# Nanobody design against a Coxiellaceae NifU-like protein

Target, a NifU-like protein from Coxiellaceae (possibly one domain of it): MNYSKEVLDCFFSVRHSGVLMREHSQIKRGEIGTRDQGYVCKLHVRYELDEIKEAKFQAYGSVLAISACEYVCRWLENKTFKDAKKLTAIHICEKLNLSACETYVALIIERLCKKTLKD

Starting nanobody, numbered sequentially along the chain: EVQLVESGGGLVQAGGSLRLSCAASGSISEIFLMRWYRQAPGKQRELVASIISGGETLYVDSVKGRFTISRDNAENTLYLQMNSLKPEDTAVYYCWDKRFSDNGKDYWGQGTQVTVSS

All structures and binding effects described here were computed, not measured.

## 1. F100→L

Predicted affinity fell with F100→L in the binder's CDR3. The phenylalanine had rested against target strand residues Q58 and A59, and the leucine variant could not be placed reliably. Leucine is also hydrophobic, so the loss suggested that this surface needed the size or flatness of a ring. The starting design remained the template.

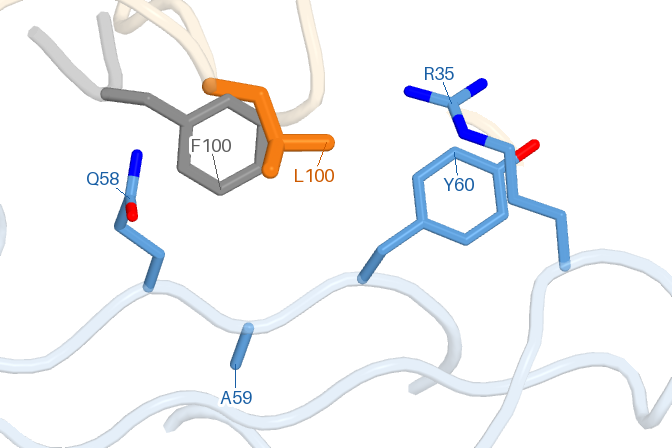
F100→L near target R35, Q58, A59 and Y60, with the old side chain gray, the new one orange and target residues blue. Here and below, any dashes link polar atoms that lie close in one sampled model; the description keeps to bonds found in a majority of the models.

## 2. N103→D

The CDR3 mutation N103→D had a positive predicted effect and became part of the template. Asparagine had grazed target G18 and V19, whereas aspartate grazed only V19. Elsewhere, binder F32 exchanged its contact with target I66 for one with Q58, and the backbone of binder R99 gained a hydrogen bond to Q58. The benefit may have come from this resettling of the loops, since the aspartate itself made so little contact.

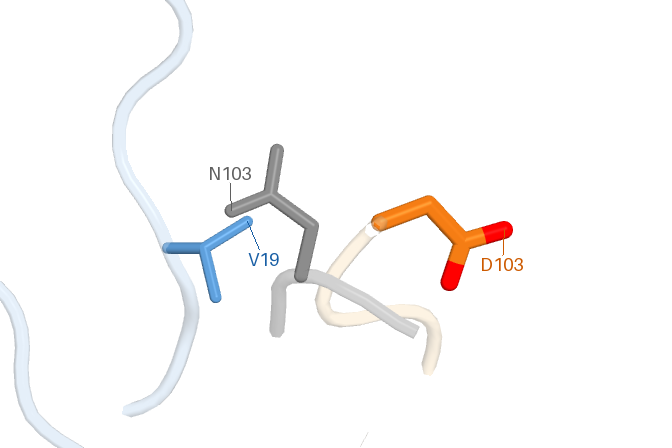
N103→D beside target V19, with the old binder laid onto the new pose.

## 3. E56→L

With E56→L in CDR2, predicted affinity fell sharply, and the template was kept. The glutamate had hydrogen-bonded to target Y3 while lying against both Y3 and V63. No dependable binding mode emerged for the variant. Leucine offers a greasy surface but cannot accept a hydrogen bond, which probably mattered beside the tyrosine.

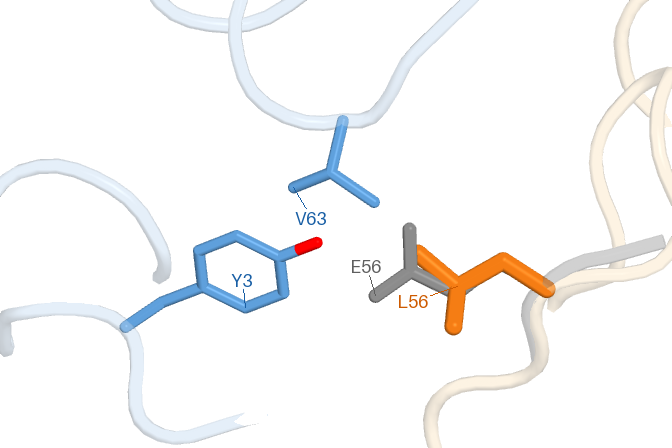
E56→L with target Y3 and V63.

## 4. L33→N

L33→N, in CDR1, had a strongly negative predicted effect and was dropped. Leucine had sat against F11 on a target helix, which asparagine only brushed. The contacts that binder F32 and R99 had recently gained with target Q58 also disappeared. A polar amide was apparently a poor substitute for a hydrocarbon next to this aromatic ring.

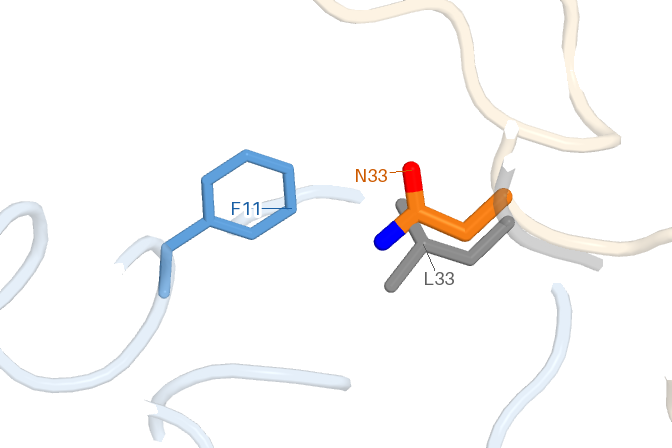
L33→N beside target F11.

## 5. R35→P

Replacing the binder's CDR1 arginine, R35→P, brought a large fall in predicted affinity. The arginine had donated a hydrogen bond to the backbone of target F11, and the proline variant had no well-defined pose. Proline cannot make that bond and may also have distorted the nanobody's own backbone. The template stayed unchanged.

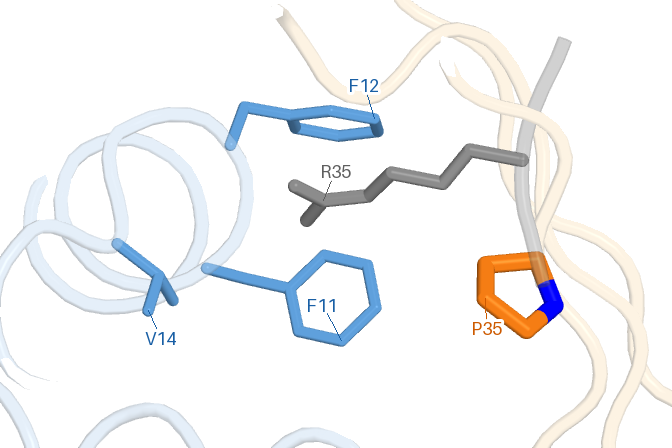
Binder R35→P near target F11, F12 and V14.

## 6. R35→M and S101→R

Together, R35→M in CDR1 and S101→R in CDR3 were strongly negative in the prediction and were discarded. In the template, binder R35 bonded to the backbone of target F11, and the backbone of binder S101 bonded to target Q58. The variant's placement was uncertain. Methionine keeps much of arginine's length without its hydrogen-bond donors, but the bulky new residue at 101 could also have contributed.

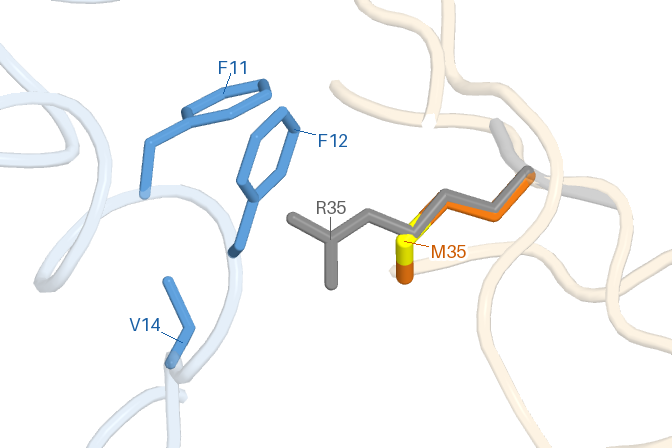
R35→M near target F11, F12 and V14, with the variant laid onto the earlier design's pose.

## 7. R35→L

On its own, the binder mutation R35→L made predicted affinity fall steeply, so arginine was retained. Again, no credible complex formed. Proline, methionine and leucine all lack a side-chain donor for the backbone of target F11. That shared defect suggested that the position needed polar reach, even with phenylalanines nearby.

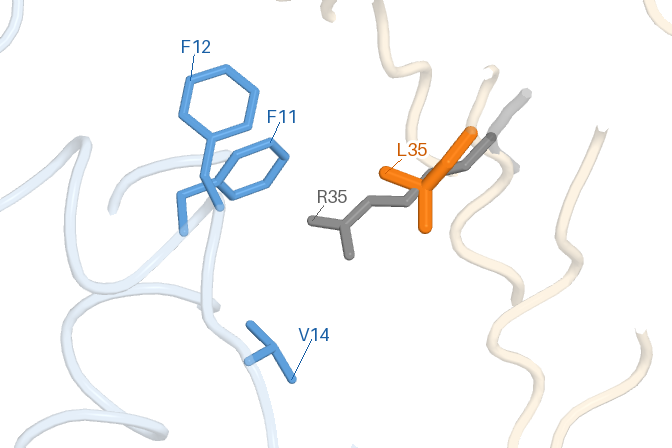
Binder R35→L near target F11, F12 and V14.

## 8. F100→Y and G104→S

The CDR3 pair F100→Y and G104→S had a large negative predicted effect and was not kept. In this template, F100 covered target V40, K42, Q58, A59 and Y60. Tyrosine lay against Q58 alone and hydrogen-bonded to the A59 backbone. Where glycine had skimmed target G18 and V19, serine bonded to target K56 and the S17 backbone.

The pose shifted. Binder F32 moved from target Q58 and A59 to S17 and I66, binder S53 left target Y60, and binder R35 gained a bond to the target F12 backbone. The new hydrogen bonds seemingly did not repay the lost packing, though neither mutation could be singled out.

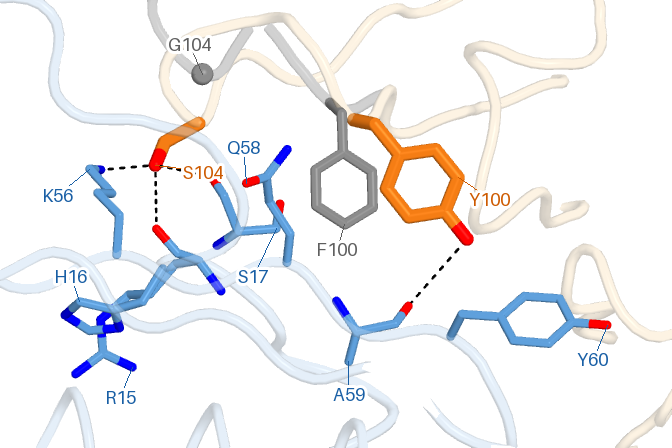
F100→Y and G104→S near target S17, K56, Q58, A59 and Y60, with the old binder laid onto the new pose.

## 9. L33→P and K98→R

Predicted affinity fell a long way when L33→P in CDR1 accompanied K98→R in CDR3, leaving the template in place. Leucine had contacted target F11 and lysine target S17, but the variant did not dock convincingly. Proline shortens the side chain and constrains the backbone, while arginine keeps the charge in a broader group. Either could have spoiled the fit.

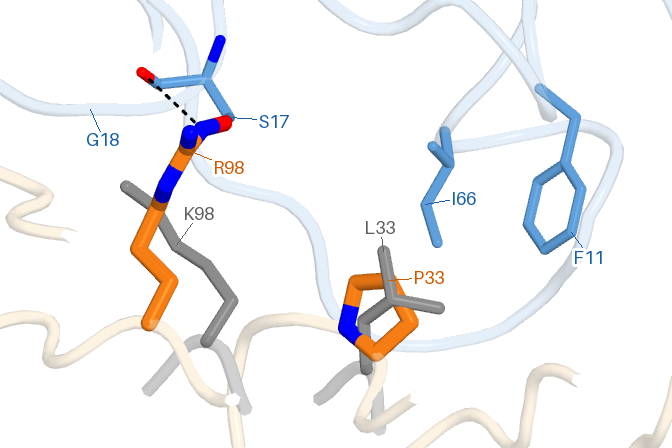
L33→P and K98→R with target F11, S17, G18 and I66.

## 10. L58→Y and D103→W

L58→Y in CDR2 with D103→W in CDR3 gave a strongly negative predicted effect, and both were abandoned. The leucine had nestled among target Y3, F11, F12 and V63, while the aspartate was only marginally near target V19. No trustworthy pose was found. Tyrosine may have crowded the hydrophobic cluster, although the tryptophan's share remained unknown.

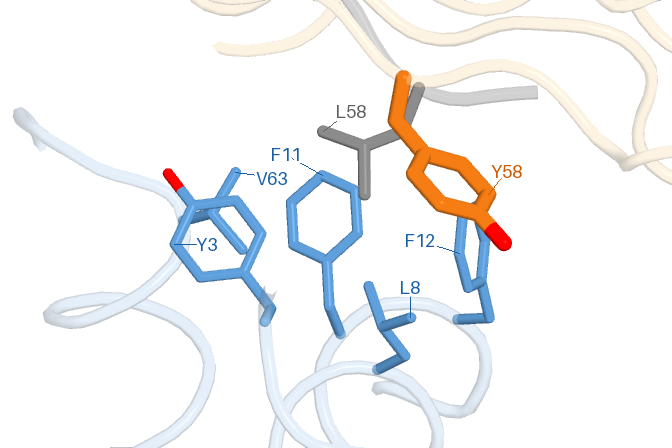
L58→Y among target Y3, L8, F11, F12 and V63.

## 11. S50→E and Y59→I

A steep fall in predicted affinity followed the CDR2 mutations S50→E and Y59→I, and the template stood. Serine had fitted against target F11, tyrosine had just reached target F12, and the variant's orientation was unresolved. A longer, charged side chain pressed against F11 was a plausible cause, but it was not tested alone.

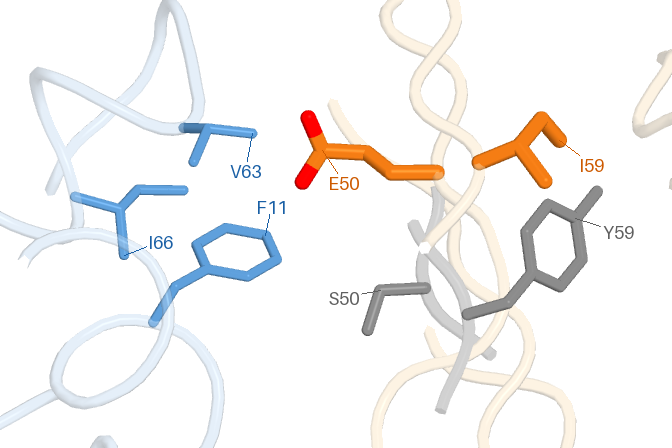
S50→E and Y59→I with target F11, V63 and I66.

## 12. I52→V

Predicted affinity rose with I52→V in CDR2, and this variant became the template. Valine kept all of isoleucine's partners, target F11, S62, V63 and I66. Next door, binder S53 and G54 gained hydrogen bonds to the backbone of target G61. Removing a methyl group probably let the loop settle closer without sacrificing hydrophobic contact.

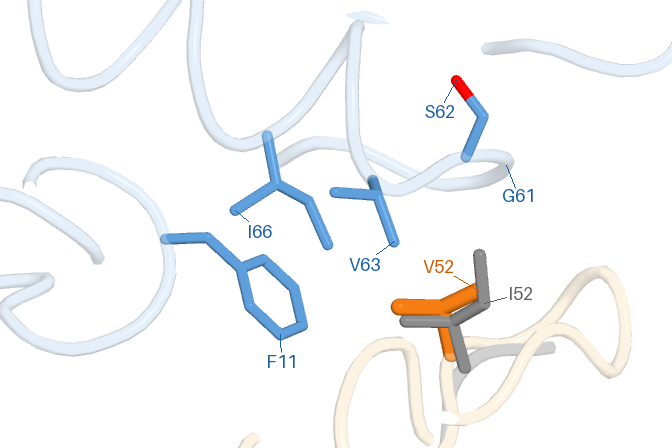
I52→V with target F11, G61, S62, V63 and I66.

## 13. Y59→A and K98→G

The predicted effect of Y59→A in CDR2 plus K98→G in CDR3 was sharply negative, so neither was adopted. Alanine, like tyrosine, made only glancing contact with target F12. Lysine had lain against target S17 and hydrogen-bonded to it, whereas glycine merely skimmed S17 and G18.

Binder F32 and L33 picked up target Y60 and I66 respectively, but binder V52 lost target V63, and binder F100 lost target V40 and K42. The missing lysine was the more visible local change, though the pair could not be separated.

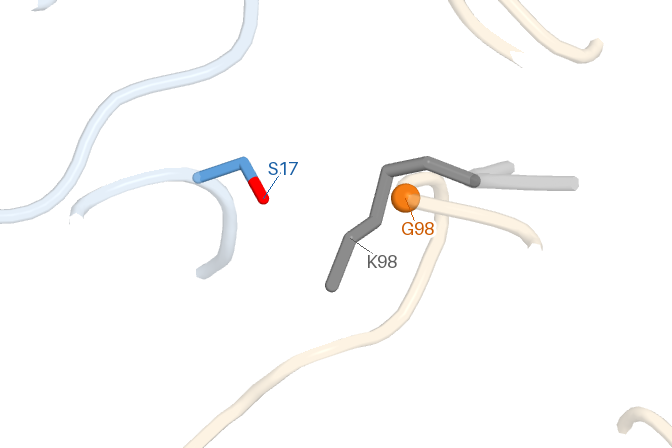
K98→G beside target S17.

## 14. S50→M

S50→M alone sent predicted affinity down steeply, and serine stayed in CDR2. The small side chain had been in contact with target F11, and with methionine the complex could not be modelled with confidence. Since a hydrophobic residue should otherwise suit a phenylalanine, lack of room was the likely explanation.

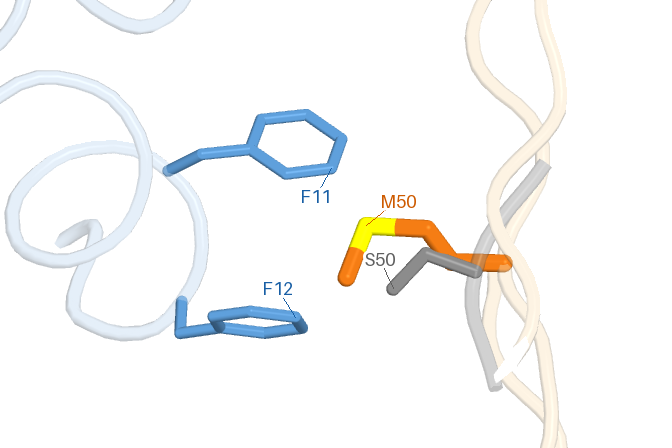
S50→M near target F11 and F12.

## 15. D102→G

For D102→G in CDR3 the predicted effect was negative, and the template was retained. Aspartate had lightly touched target V19 and M21, and glycine was similarly peripheral to G18 and V19. Binder R35 gained contact with target F12, and binder E56 bonded to the target V63 backbone. However, binder F32 lost target Q58 and A59, and binder V52 lost target V63. The local contacts did not explain the result, although a more flexible loop might.

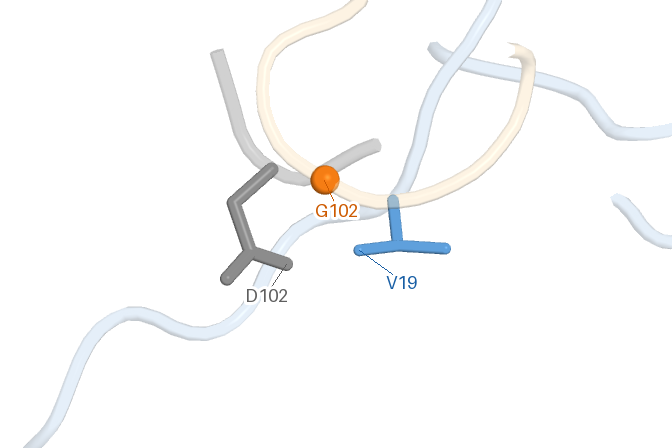
D102→G beside target V19, with the old binder laid onto the new pose.

## 16. S50→I and G104→L

Predicted affinity fell heavily with S50→I in CDR2 and G104→L in CDR3, and the pair was set aside. Serine had adjoined target F11, while glycine lay at the edge of target S17, G18, V19 and Q58. The variant lacked a reliable binding mode. Both mutations added bulk close to the target, so either might have prevented a close approach.

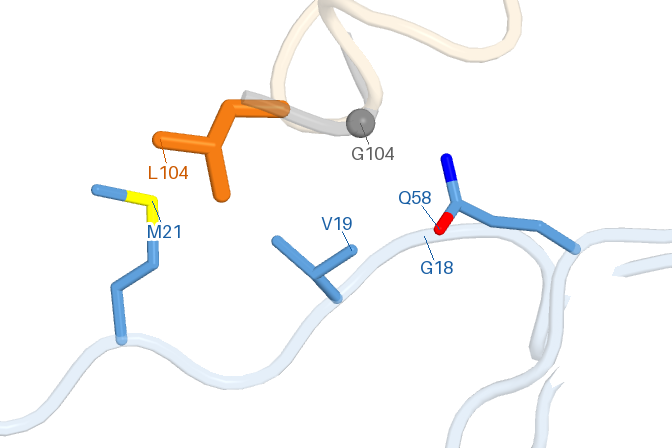
G104→L with target G18, V19, M21 and Q58.

## 17. F32→W and V52→I

Combining F32→W in CDR1 with V52→I in CDR2 left predicted affinity essentially unchanged, and the template was not replaced. Tryptophan kept phenylalanine's contacts with target Q58 and A59 and extended to S17, F57, Y60 and I66. Isoleucine held target F11 and S62 but lost V63 and I66, and the bonds from binder S53 and G54 to target G61 vanished. Because valine had outperformed isoleucine in variant 12, the larger ring may have offset a cost at 52, but it was never tried alone.

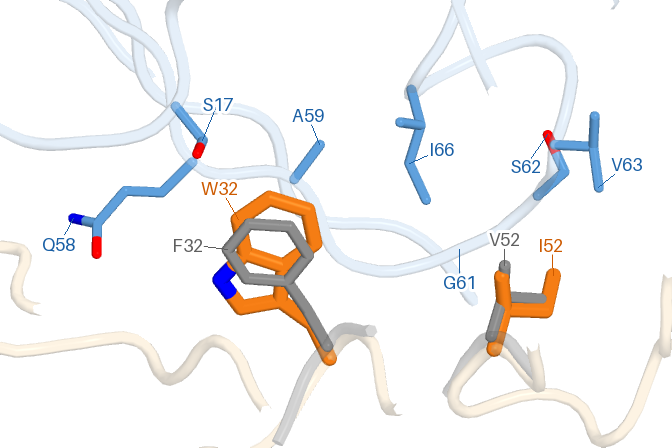
F32→W and V52→I with target S17, Q58, A59, G61, S62, V63 and I66.

## 18. S50→D and F100→N

S50→D in CDR2 together with F100→N in CDR3 produced a large fall in predicted affinity and was rejected. Aspartate still contacted target F11. Asparagine, however, replaced the ring's broad coverage of target V40, K42 and Q58 through Y60 with faint contacts to S17, G18, V19, Q58 and A59. The binder shifted, its F32 leaving target Q58 and A59 and its V52 leaving target V63. Losing the ring and putting a charge beside F11 were both plausible costs.

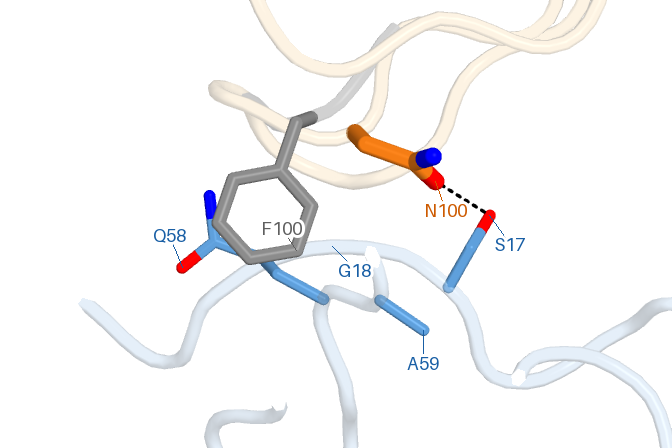
F100→N near target S17, G18, Q58 and A59, with the old binder laid onto the new pose.

## 19. S53→G and G54→N

The adjacent CDR2 mutations S53→G and G54→N raised predicted affinity and were carried into the template. Serine had leaned on target Y60 and bonded to the G61 backbone, and glycine now bonded to both through its own backbone. Asparagine preserved position 54's backbone bond to target G61 and added packing against G61 and S62.

Binder F32 gained target Y60, while binder E56 lost its packing against target Y3 but gained a bond to the V63 backbone. Glycine and asparagine both suit tight turns, so the pair may have matched the target loop better, though neither could be credited alone.

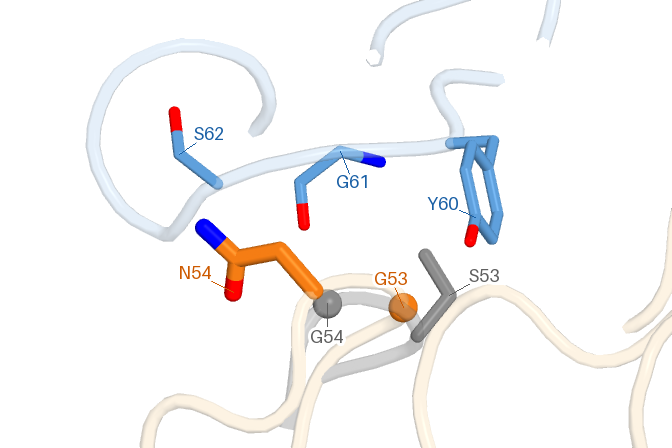
S53→G and G54→N with target Y60, G61 and S62.

## The resulting design and what the target favored

Variant 19 was the best overall, carrying I52→V, S53→G, G54→N and N103→D. Its predicted affinity was far above that of the starting design, and its interface was modelled with confidence.

Final sequence: EVQLVESGGGLVQAGGSLRLSCAASGSISEIFLMRWYRQAPGKQRELVASIVGNGETLYVDSVKGRFTISRDNAENTLYLQMNSLKPEDTAVYYCWDKRFSDDGKDYWGQGTQVTVSS

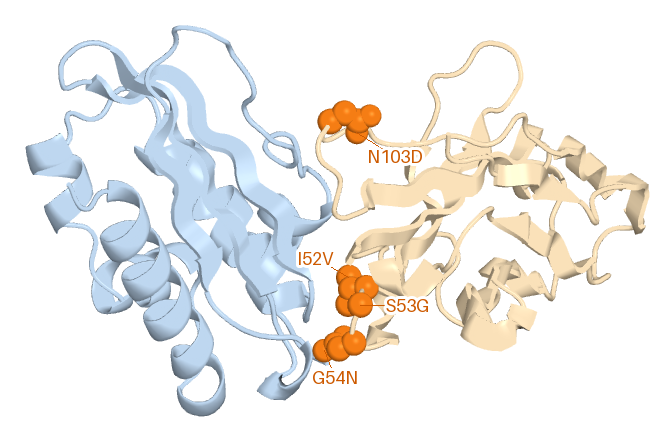
The whole final complex, with the target pale blue, the binder pale orange and the side chains that differ from the start as orange spheres.

Around target Y3, F11, F12, V63 and I66, the predictions favored compact hydrophobic side chains: binder L33, V52 and L58, with a small serine at 50 and framework L47 against target F12. At the edges of this patch they favored polar groups, with binder R35 reaching the target F11 backbone and binder E56 reaching target Y3.

Along the target strand from Q58 to Y60, they favored aromatic rings, namely phenylalanine at binder position 100 and phenylalanine, or possibly tryptophan, at 32. The best models also had a glycine-asparagine turn at binder 53 and 54 against target G61, binder K98 at target S17, and aspartates at binder 102 and 103.

The predictions argued against enlarging binder position 50, putting a polar amide at 33, removing the polar groups at 35 or 56, and giving up the ring at 100. Added bulk at 58 or 104 and loss of the lysine at 98 were also suspect, though seen only in paired mutations. Overall, the predictions favored small adjustments that preserved the hydrophobic contacts and allowed backbone hydrogen bonds to form.